Shaping a minibinder against a Streptomyces DUF6098 protein

Our target is a DUF6098 family protein from Streptomyces, possibly a single domain of it.

Target sequence: MTKTVDLPTFSSLDELTRLITRRRGLYVRWSRGPESDLPKTSSTDDLTGIELPGLSASPLDLEDWWGERPVRIWVARRLYDYCYLPRVKDPRTRPWVLHGTETARGPDNEPLVTQIEPLGWIADQVIVEASRIITEQPGRWGPLDRDEPPEKPPHP

The site combines a helical stretch, bearing both greasy and charged side chains, with several loops and a little strand. Against it we set an 85-residue helical minibinder.

Starting binder sequence: MTREEIKAIIREELEEHGFDFSAPDNEILAHAYEFVKDLRKRVGRDIDAVLVYEVFKEEFGDLSEKAEFALEFIMRHVEAMRKYR

Predicted complex (target, then binder):
């Protein structure tokens, strides 16, 4: 009798917020899951077709530029920015949390992660909650936050 | 391909996608994502991001903040395709 790998599921934004205050080196990856991903030593960037040395992921660790804004909003933002991926990649694309080591950066300056420890899935209701929270924020939201500040000079 | 041939393709894709800059930001990004994929398919990975900028300015004039956000996403990924060949 063989069972699939049984990962826990994070069921609230508060649960994720507590996690990132306790640990560092945390990322979210949007994919078919760790069973599909862990045998690989590289990934293909779906958007550009480029082979990347590691699995692209979204950092969960706070960045200095987030400043004094709530950590819960940071987590919601990280989930909201990428929740469109199932529509444009693969409808079985789902978010999951991992611990790992960033060894390089991809073309969108995103972490490429190795030595991956899967920690759990992120439930659909967490994505819905994150989306609600972000759409309720007053003021502007910035670009996808991969080393670029919200205000930026025009391109050449 | 010539600059003008590439720009014509960019215009065709821009019209075909029909960006709605009043939509939620993640919907705008989903369209931008597919737009970059379609450009890669038709033009390849050696697109000069300046051409995308020129077409956006020609088509939309003064860009809204959301249009600039979409353009920035597109240009960054177009540049990455050239850089990481």
């Amino acid at each position: 009798m063989t069972k699939t790998v049984d990962l826990p599921t994070f069921s609230s934004l508060d649960e994720l917020t507590r996690l990132i205050t306790r640990r560092r080196g945390l990322y979210v990856r949007w994919s078919r899951g760790p069973e599909s991903d862990l045998p690989k030593t590289s990934s293909t960037d779906d958007l550009t077709g480029i082979e990347l040395p590691g699995l692209s992921a979204s950092p969960l660790d706070l960045e200095d530029w987030w400043g004094e804004r709530p950590v819960r909003i940071w987590v919601a933002r990280r989930l909201y920015d990428y929740c469109y991926l199932p529509r444009v990649k693969d409808p079985r694309t789902r978010p999951w949390v991992l611990h790992g080591t960033e060894t390089a950066r991809g073309p969108d300056n995103e972490p490429l992660v190795t030595q991956i420890e899967p920690l759990g899935w992120i439930a659909d209701q967490v994505i819905v909650e994150a989306s609600r929270i972000i759409t309720e924020q007053p003021g502007r939201w910035g670009p996808l936050d991969r080393d670029e500040p919200p205000e930026k000079p025009p391109h050449p | 391909m010539t600059r003008e041939e590439i720009k014509a393709i960019i215009r065709e894709e821009l019209e075909e996608h029909g960006f709605d800059f009043s939509a939620p930001d993640n919907e705008i990004l989903a369209h931008a994502y597919e737009f970059v994929k379609d450009l890669r398919k038709r033009v390849g990975r050696d697109i000069d991001a300046v051409l995308v900028y020129e077409v956006f300015k020609e088509e939309f004039g003064d860009l809204s903040e959301k249009a600039e956000f979409a353009l920035e996403f597109i240009m960054r990924h177009v540049e990455a395709m050239r850089k990481y060949r």

Every structure and binding effect here is predicted by computation, not measured. Each variant is made from, and compared with, the working design, meaning the best so far. At first that is the starting binder, which cannot be placed on the target with confidence.

How does a variant with E27H, L29M and A30L, all in the binder's second helix, bind compared with the start?

Result: It is predicted to bind more weakly. An acid is removed and two hydrophobic side chains are reshaped, but neither design has a reliable pose, so no contact explains the loss.

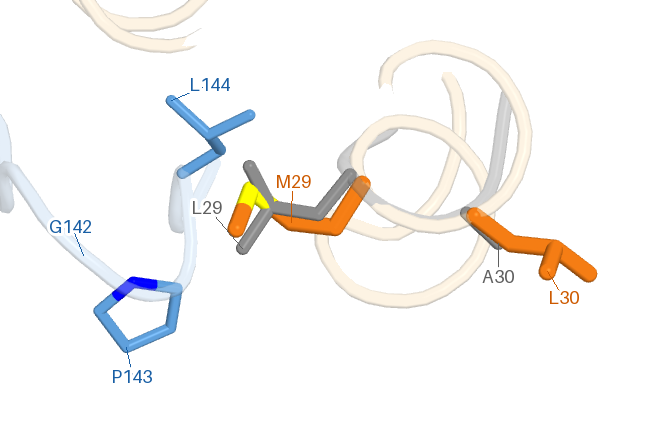
L29M and A30L near target Gly142, Pro143 and Leu144, with the old binder laid onto the new pose, old side chains gray, new ones orange and target residues blue. In every panel, a dashed line is a polar contact in that particular model; only those that persist from model to model count as bonds in the text.

Do E27K, E65D and A80S make the binder stickier?

Result: No, less sticky, by prediction. They reverse a charge in helix 2, and shorten an acid and add a hydroxyl in helix 4. The binder's placement remains too uncertain to say why this hurts.

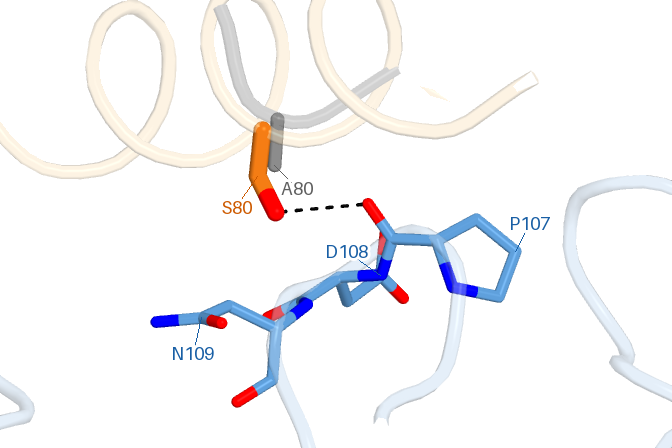
A80S near target Pro107, Asp108 and Asn109, with the old binder laid onto the new pose.

Is a variant with R40H and F69W worth synthesizing for tighter binding?

Result: No, it is expected to bind worse. Replacing a long cation in helix 2 and enlarging an aromatic ring in helix 4 yields no dependable interface to interpret.

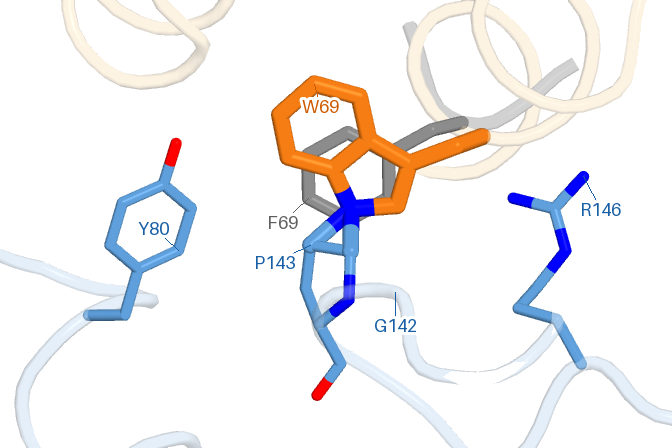
F69W near target Tyr80, Gly142, Pro143 and Arg146, with the old binder laid onto the new pose.

How does binding compare after R40A in helix 2 and R45Y in the following loop?

Result: It is computed to be weaker. The binder gives up two positive charges, again without a settled pose to reveal their role. We keep the starting design.

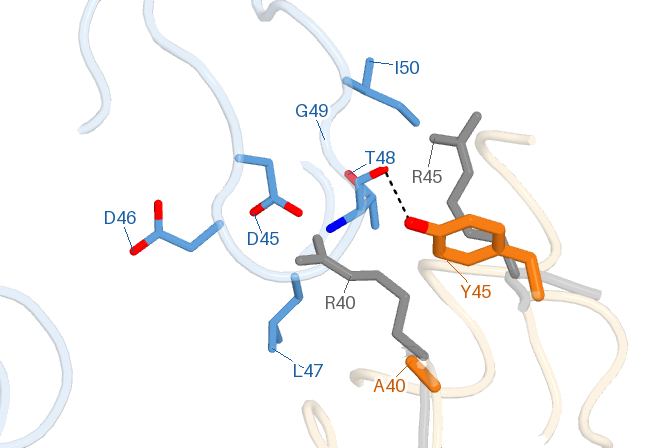
R40A and R45Y with the target stretch from Asp45 to Ile50.

Do F69G and M81I, both in helix 4, make the binder stickier?

Result: Yes, it is predicted to be stickier, and it becomes the working design. A confident pose appears, with binder Ile81 resting against target Thr48 and binder Gly69 just grazing target Leu144. Glycine usually destabilizes a helix, but removing the ring may make room for the target's loop. That would fit the earlier loss with tryptophan, though neither of these substitutions is tested alone.

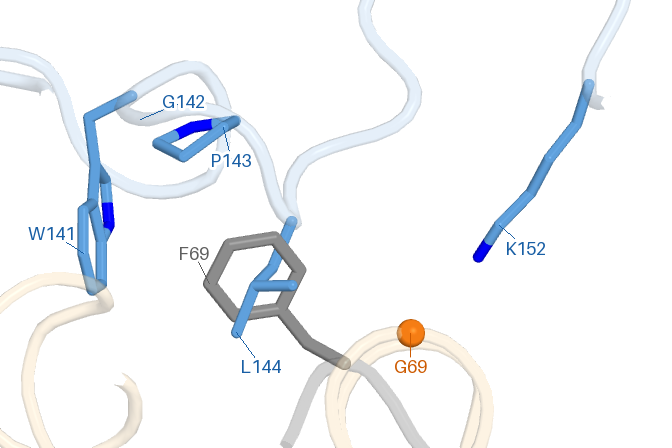
F69G with target Trp141, Gly142, Pro143 and Leu144.

Would a variant with I81Y and Y84R be worth making?

Result: No, it is expected to bind worse. In the working design, binder Ile81 meets target Thr48, and binder Tyr84, in the terminal loop, lies against target Ile50. The variant loses its reliable pose. Perhaps a bulky ring and a new charge fit poorly against these small, uncharged side chains.

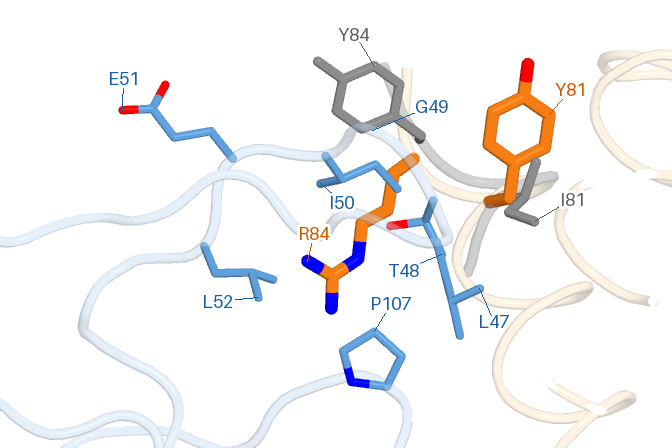
I81Y and Y84R near target Leu47, Thr48, Ile50 and Pro107.

How does the variant with L29F and F73R compare with the working design?

Result: Its predicted binding is weaker. Binder Leu29 nestles among target Tyr84, Pro143 and Leu144, whereas Phe29 reaches only target Gly142 and Pro143. Binder Phe73 lies against target Leu47 and Asp108, while Arg73 turns to target Leu144 and hydrogen bonds to its backbone. The pose shifts, and despite gains elsewhere, binder Asp25 loses its hold on target Gly142 and Leu144. The original hydrophobic pair seems to seat the helices better.

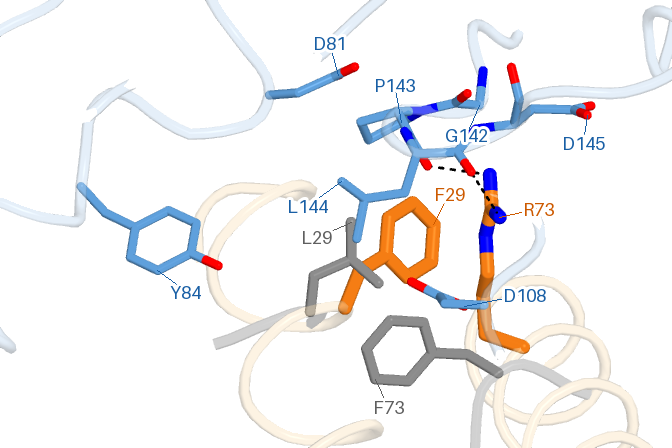
L29F and F73R with target Tyr84, Asp108, Gly142, Pro143 and Leu144.

Is the binder stickier with I28V, A30V and Y84Q?

Result: Yes, the prediction is stickier, and all three carry forward. Binder Ala30 touches only target Tyr84, but Val30 also reaches target Arg87 and Val88, plausibly filling spare room against that helix. Binder Val28 keeps the contact with target Leu144, and binder Gln84 the one with target Ile50, while binder Tyr33 loses touch with target Lys89. The added packing is an attractive explanation, but the credit belongs to the group.

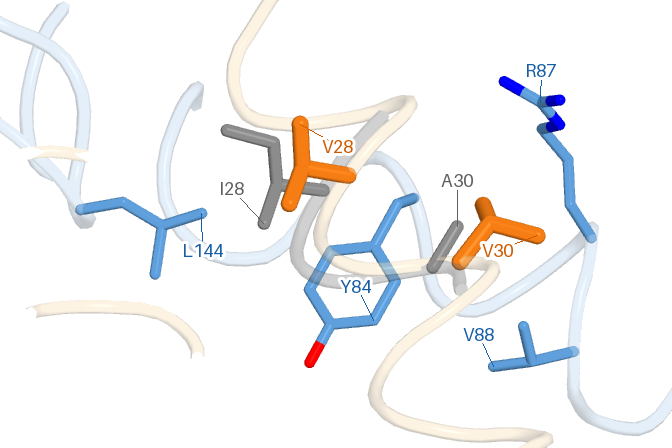
A30V and I28V with target Tyr84, Arg87, Val88 and Leu144.

Is E16K, in helix 1, worth synthesizing?

Result: Likely yes, since tighter binding is predicted, and it joins the working design. Neither glutamate nor lysine here holds a lasting contact with the target. Elsewhere, binder Gln84 gains a hydrogen bond to the backbone of target Thr48. The charge reversal might suit a site rich in aspartates, but any such effect is indirect.

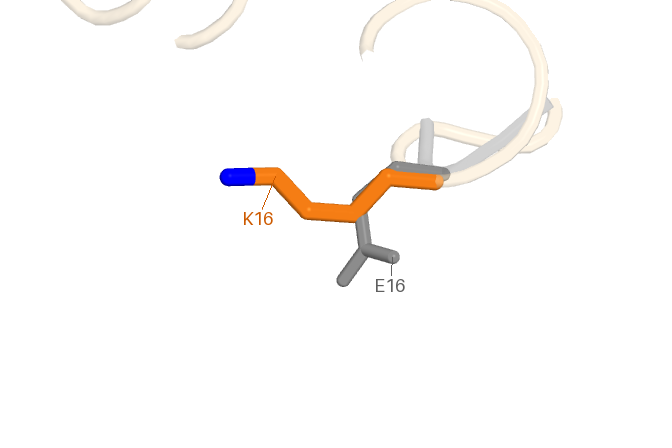
E16K, with no target residue close enough to be drawn.

What happens to binding with K37Y and R76K?

Result: It is predicted to be far weaker. Binder Lys37 forms a salt bridge with target Asp46 and leans on target Leu47, while binder Arg76 pairs with target Asp108. The variant cannot be placed reliably. Tyrosine cannot supply the first charge, and lysine may lack the reach for the second pairing, so either could be responsible.

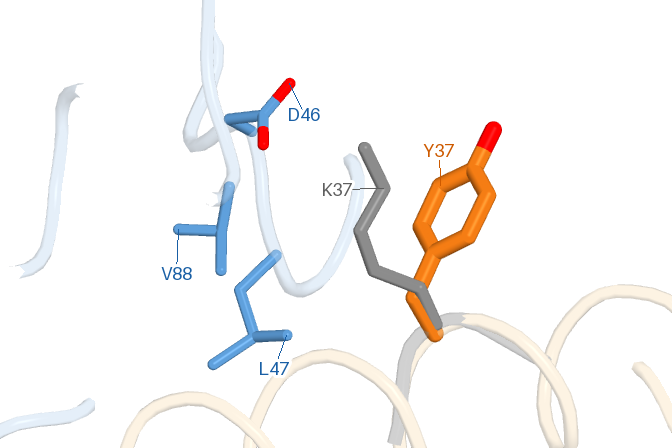
K37Y near target Asp46, Leu47 and Val88, with the variant laid onto the earlier design's pose.

Do D25N, L29M and E34Q make the binder stickier?

Result: No, it is modelled as less sticky. Binder Asp25 lies along target Gly142 to Leu144 and hydrogen bonds to the Leu144 backbone. Asn25 removes a possible repulsion from target Asp145, but leaves this loop for target Tyr80. Binder Met29 keeps target Tyr84 while losing Pro143 and Leu144, and binder Gln34 still touches target Val88. Binder Val28 also loses target Leu144, so release of that loop may be the cost.

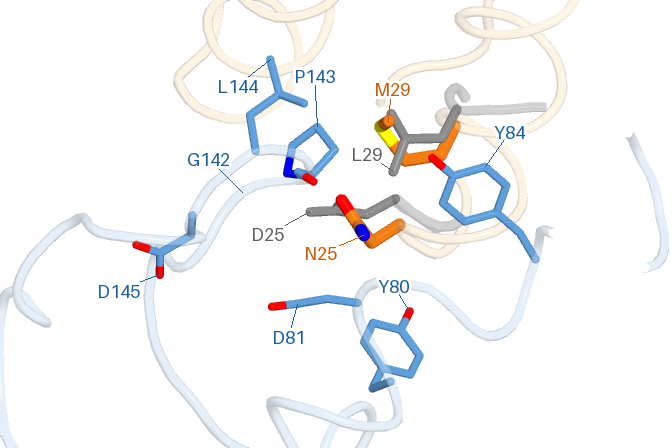
D25N and L29M with target Tyr80, Tyr84 and Gly142 to Asp145.

Would K7L with M75L be worth making for a tighter grip?

Result: No, worse binding is expected. These binder positions, in helices 1 and 4, have no persistent target contact before or after, so the interface offers no explanation.

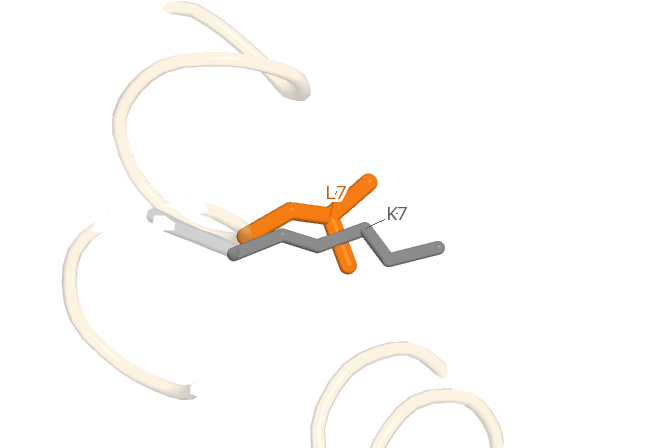
K7L, with no target residue near enough to show.

How does a variant with N26L, V30F and E34V bind?

Result: Far more weakly, by prediction, and without a trustworthy pose. Binder Asn26 hydrogen bonds to the backbone of target Tyr80, which a leucine side chain cannot do. Phenylalanine may overfill the space that binder Val30 occupies, and Val34 shortens a binder side chain that meets target Val88. We cannot separate these effects.

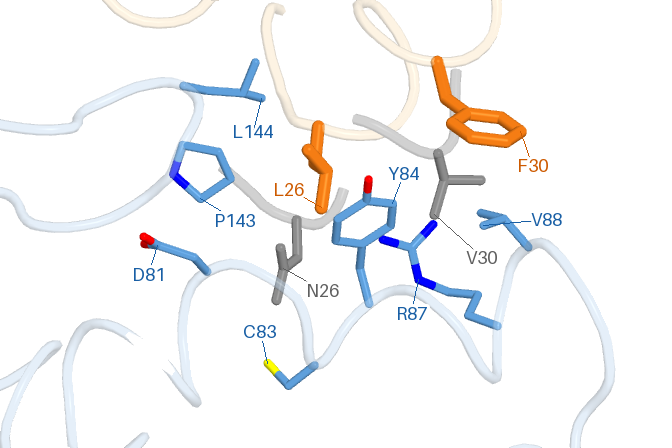
N26L and V30F near target Asp81, Tyr84, Arg87 and Val88.

Do V30L, K66Y and H77F add stickiness?

Result: No, the variant is predicted to be much less sticky, and its placement becomes uncertain. In the working design, binder Lys66 lies against target Leu144 and Asp145, and binder His77 against target Leu47, Thr48 and Asp108. Both patches include an acid, which may prefer the original side chains. Once again, something larger than valine at binder position 30 accompanies a loss.

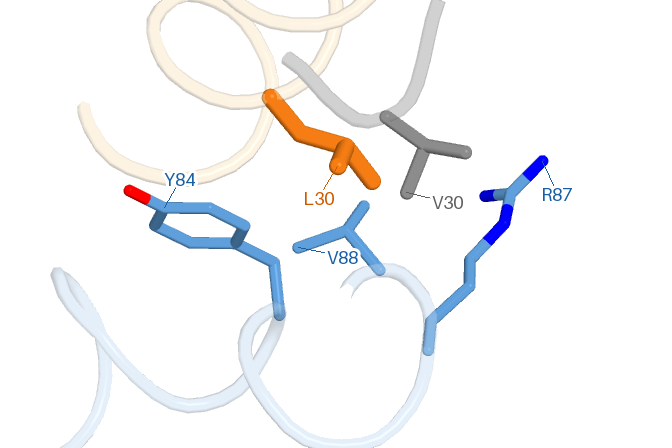
V30L with target Tyr84, Arg87 and Val88.

Is a variant with E27L and Y33V worth synthesizing?

Result: No, it is expected to bind far worse. Binder Glu27 forms a salt bridge with target Arg87, which Leu27 merely brushes. Binder Tyr33 hydrogen bonds to target Asp46 and spreads across target Leu47, Tyr84 and Val88. Val33 retains only target Leu47 and Val88. A new hydrogen bond from binder Lys37 to the target Val88 backbone apparently cannot compensate.

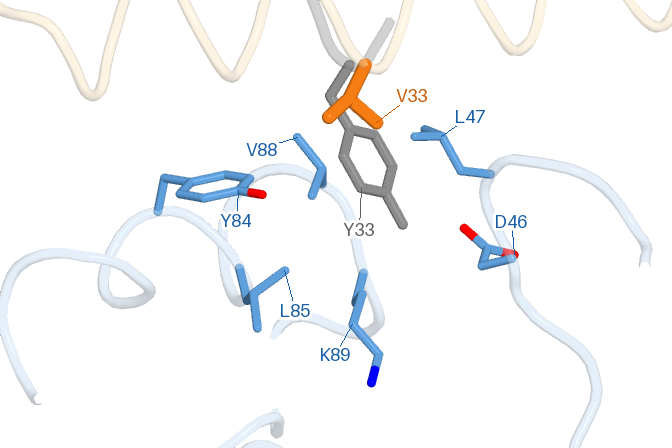
Y33V with target Asp46, Leu47, Tyr84 and Val88.

How does I47L, in a binder loop, affect binding?

Result: It is computed to weaken it. Neither isomer makes sustained contact with the target, so the contacts leave this unexplained.

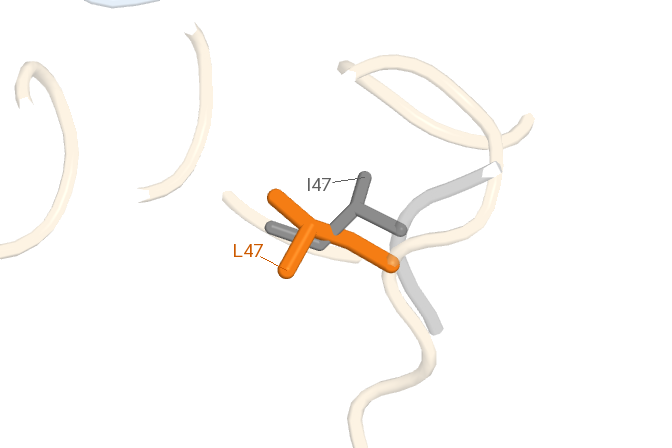
I47L, with no target residue within drawing distance.

Do E27D, E34L and I47L together make the binder stickier?

Result: Yes, stickier by prediction, and this becomes the working design. Binder Asp27 preserves the salt bridge to target Arg87 with a shorter side chain. Binder Leu34 meets target Val88 as glutamate did, but offers it a hydrophobic partner. Binder Leu47 still has no lasting contact. Since I47L alone is unfavorable, the gain probably comes from one or both of its companions.

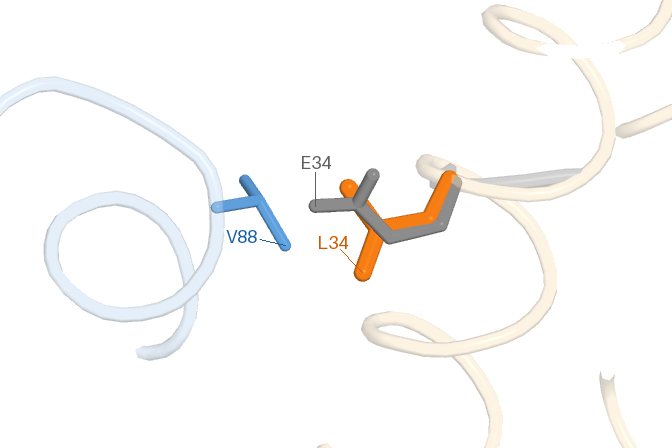
E34L with target Val88.

Would Y33V with E65M be worth making?

Result: No, its predicted binding is far worse. Binder Val33 again forfeits the hydrogen bond to target Asp46 and the contact with target Tyr84. Binder Met65 settles against target Arg140, which Glu65 only skims, yet this and gains elsewhere do not rescue the variant. Two large losses now share Y33V, which points toward the tyrosine's importance without isolating it.

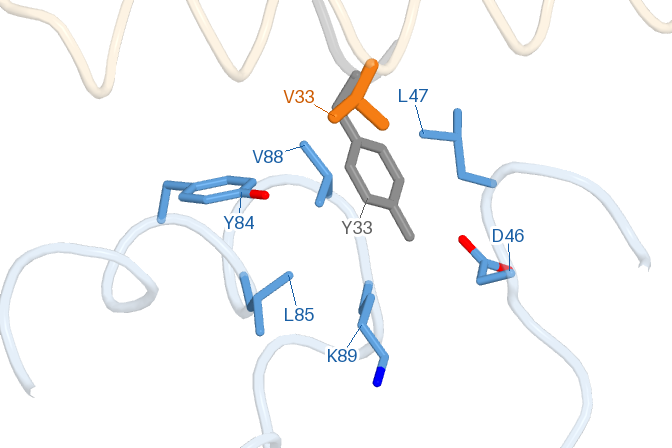
Y33V among target Asp46, Leu47, Tyr84 and Val88.

The best design overall carries E16K, E27D, I28V, A30V, E34L, I47L, F69G, M81I and Y84Q. It is predicted to bind far better than the start, with a confidently modelled interface.

Final binder sequence: MTREEIKAIIREELEKHGFDFSAPDNDVLVHAYLFVKDLRKRVGRDLDAVLVYEVFKEEFGDLSEKAEGALEFIMRHVEAIRKQR

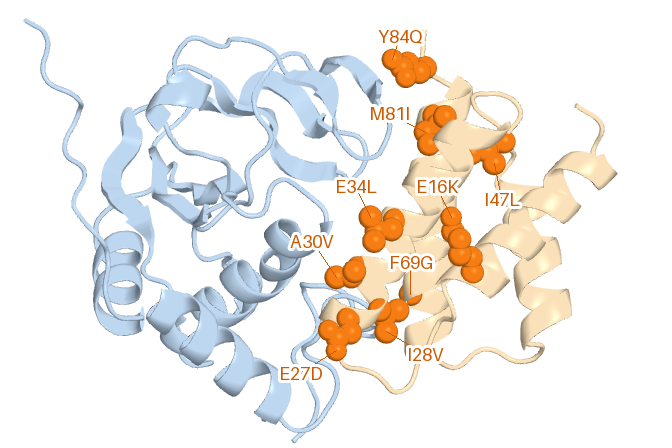
The whole final complex, target pale blue and binder pale orange, with side chains that differ from the start as orange spheres.

What, then, does this target want? The predictions favor a hydrophobic face on binder helix 2, with Val28 and Leu29 against target Leu144, Val30 and Leu34 against target Val88, and Val36 against target Leu47. At its center, binder Tyr33 spans target Leu47, Tyr84 and Val88 while hydrogen bonding to Asp46.

Around that face they favor matched polar groups. Binder Asp27 pairs with target Arg87, binder Lys37 with target Asp46, and binder Arg76 with target Asp108. Binder Asp25, Asn26, Arg40 and Gln84 hydrogen bond to the target backbone. Binder helix 4 adds Phe73, His77 and Ile81 over target Leu47 and Thr48, and Lys66 beside target Leu144 and Asp145.

The predictions discourage shrinking binder Tyr33, going beyond valine at position 30, replacing Leu29 with methionine or phenylalanine, placing a large ring at 69, or removing the paired charges. Most of these preferences are inferred from grouped substitutions, so each remains a hypothesis to test alone.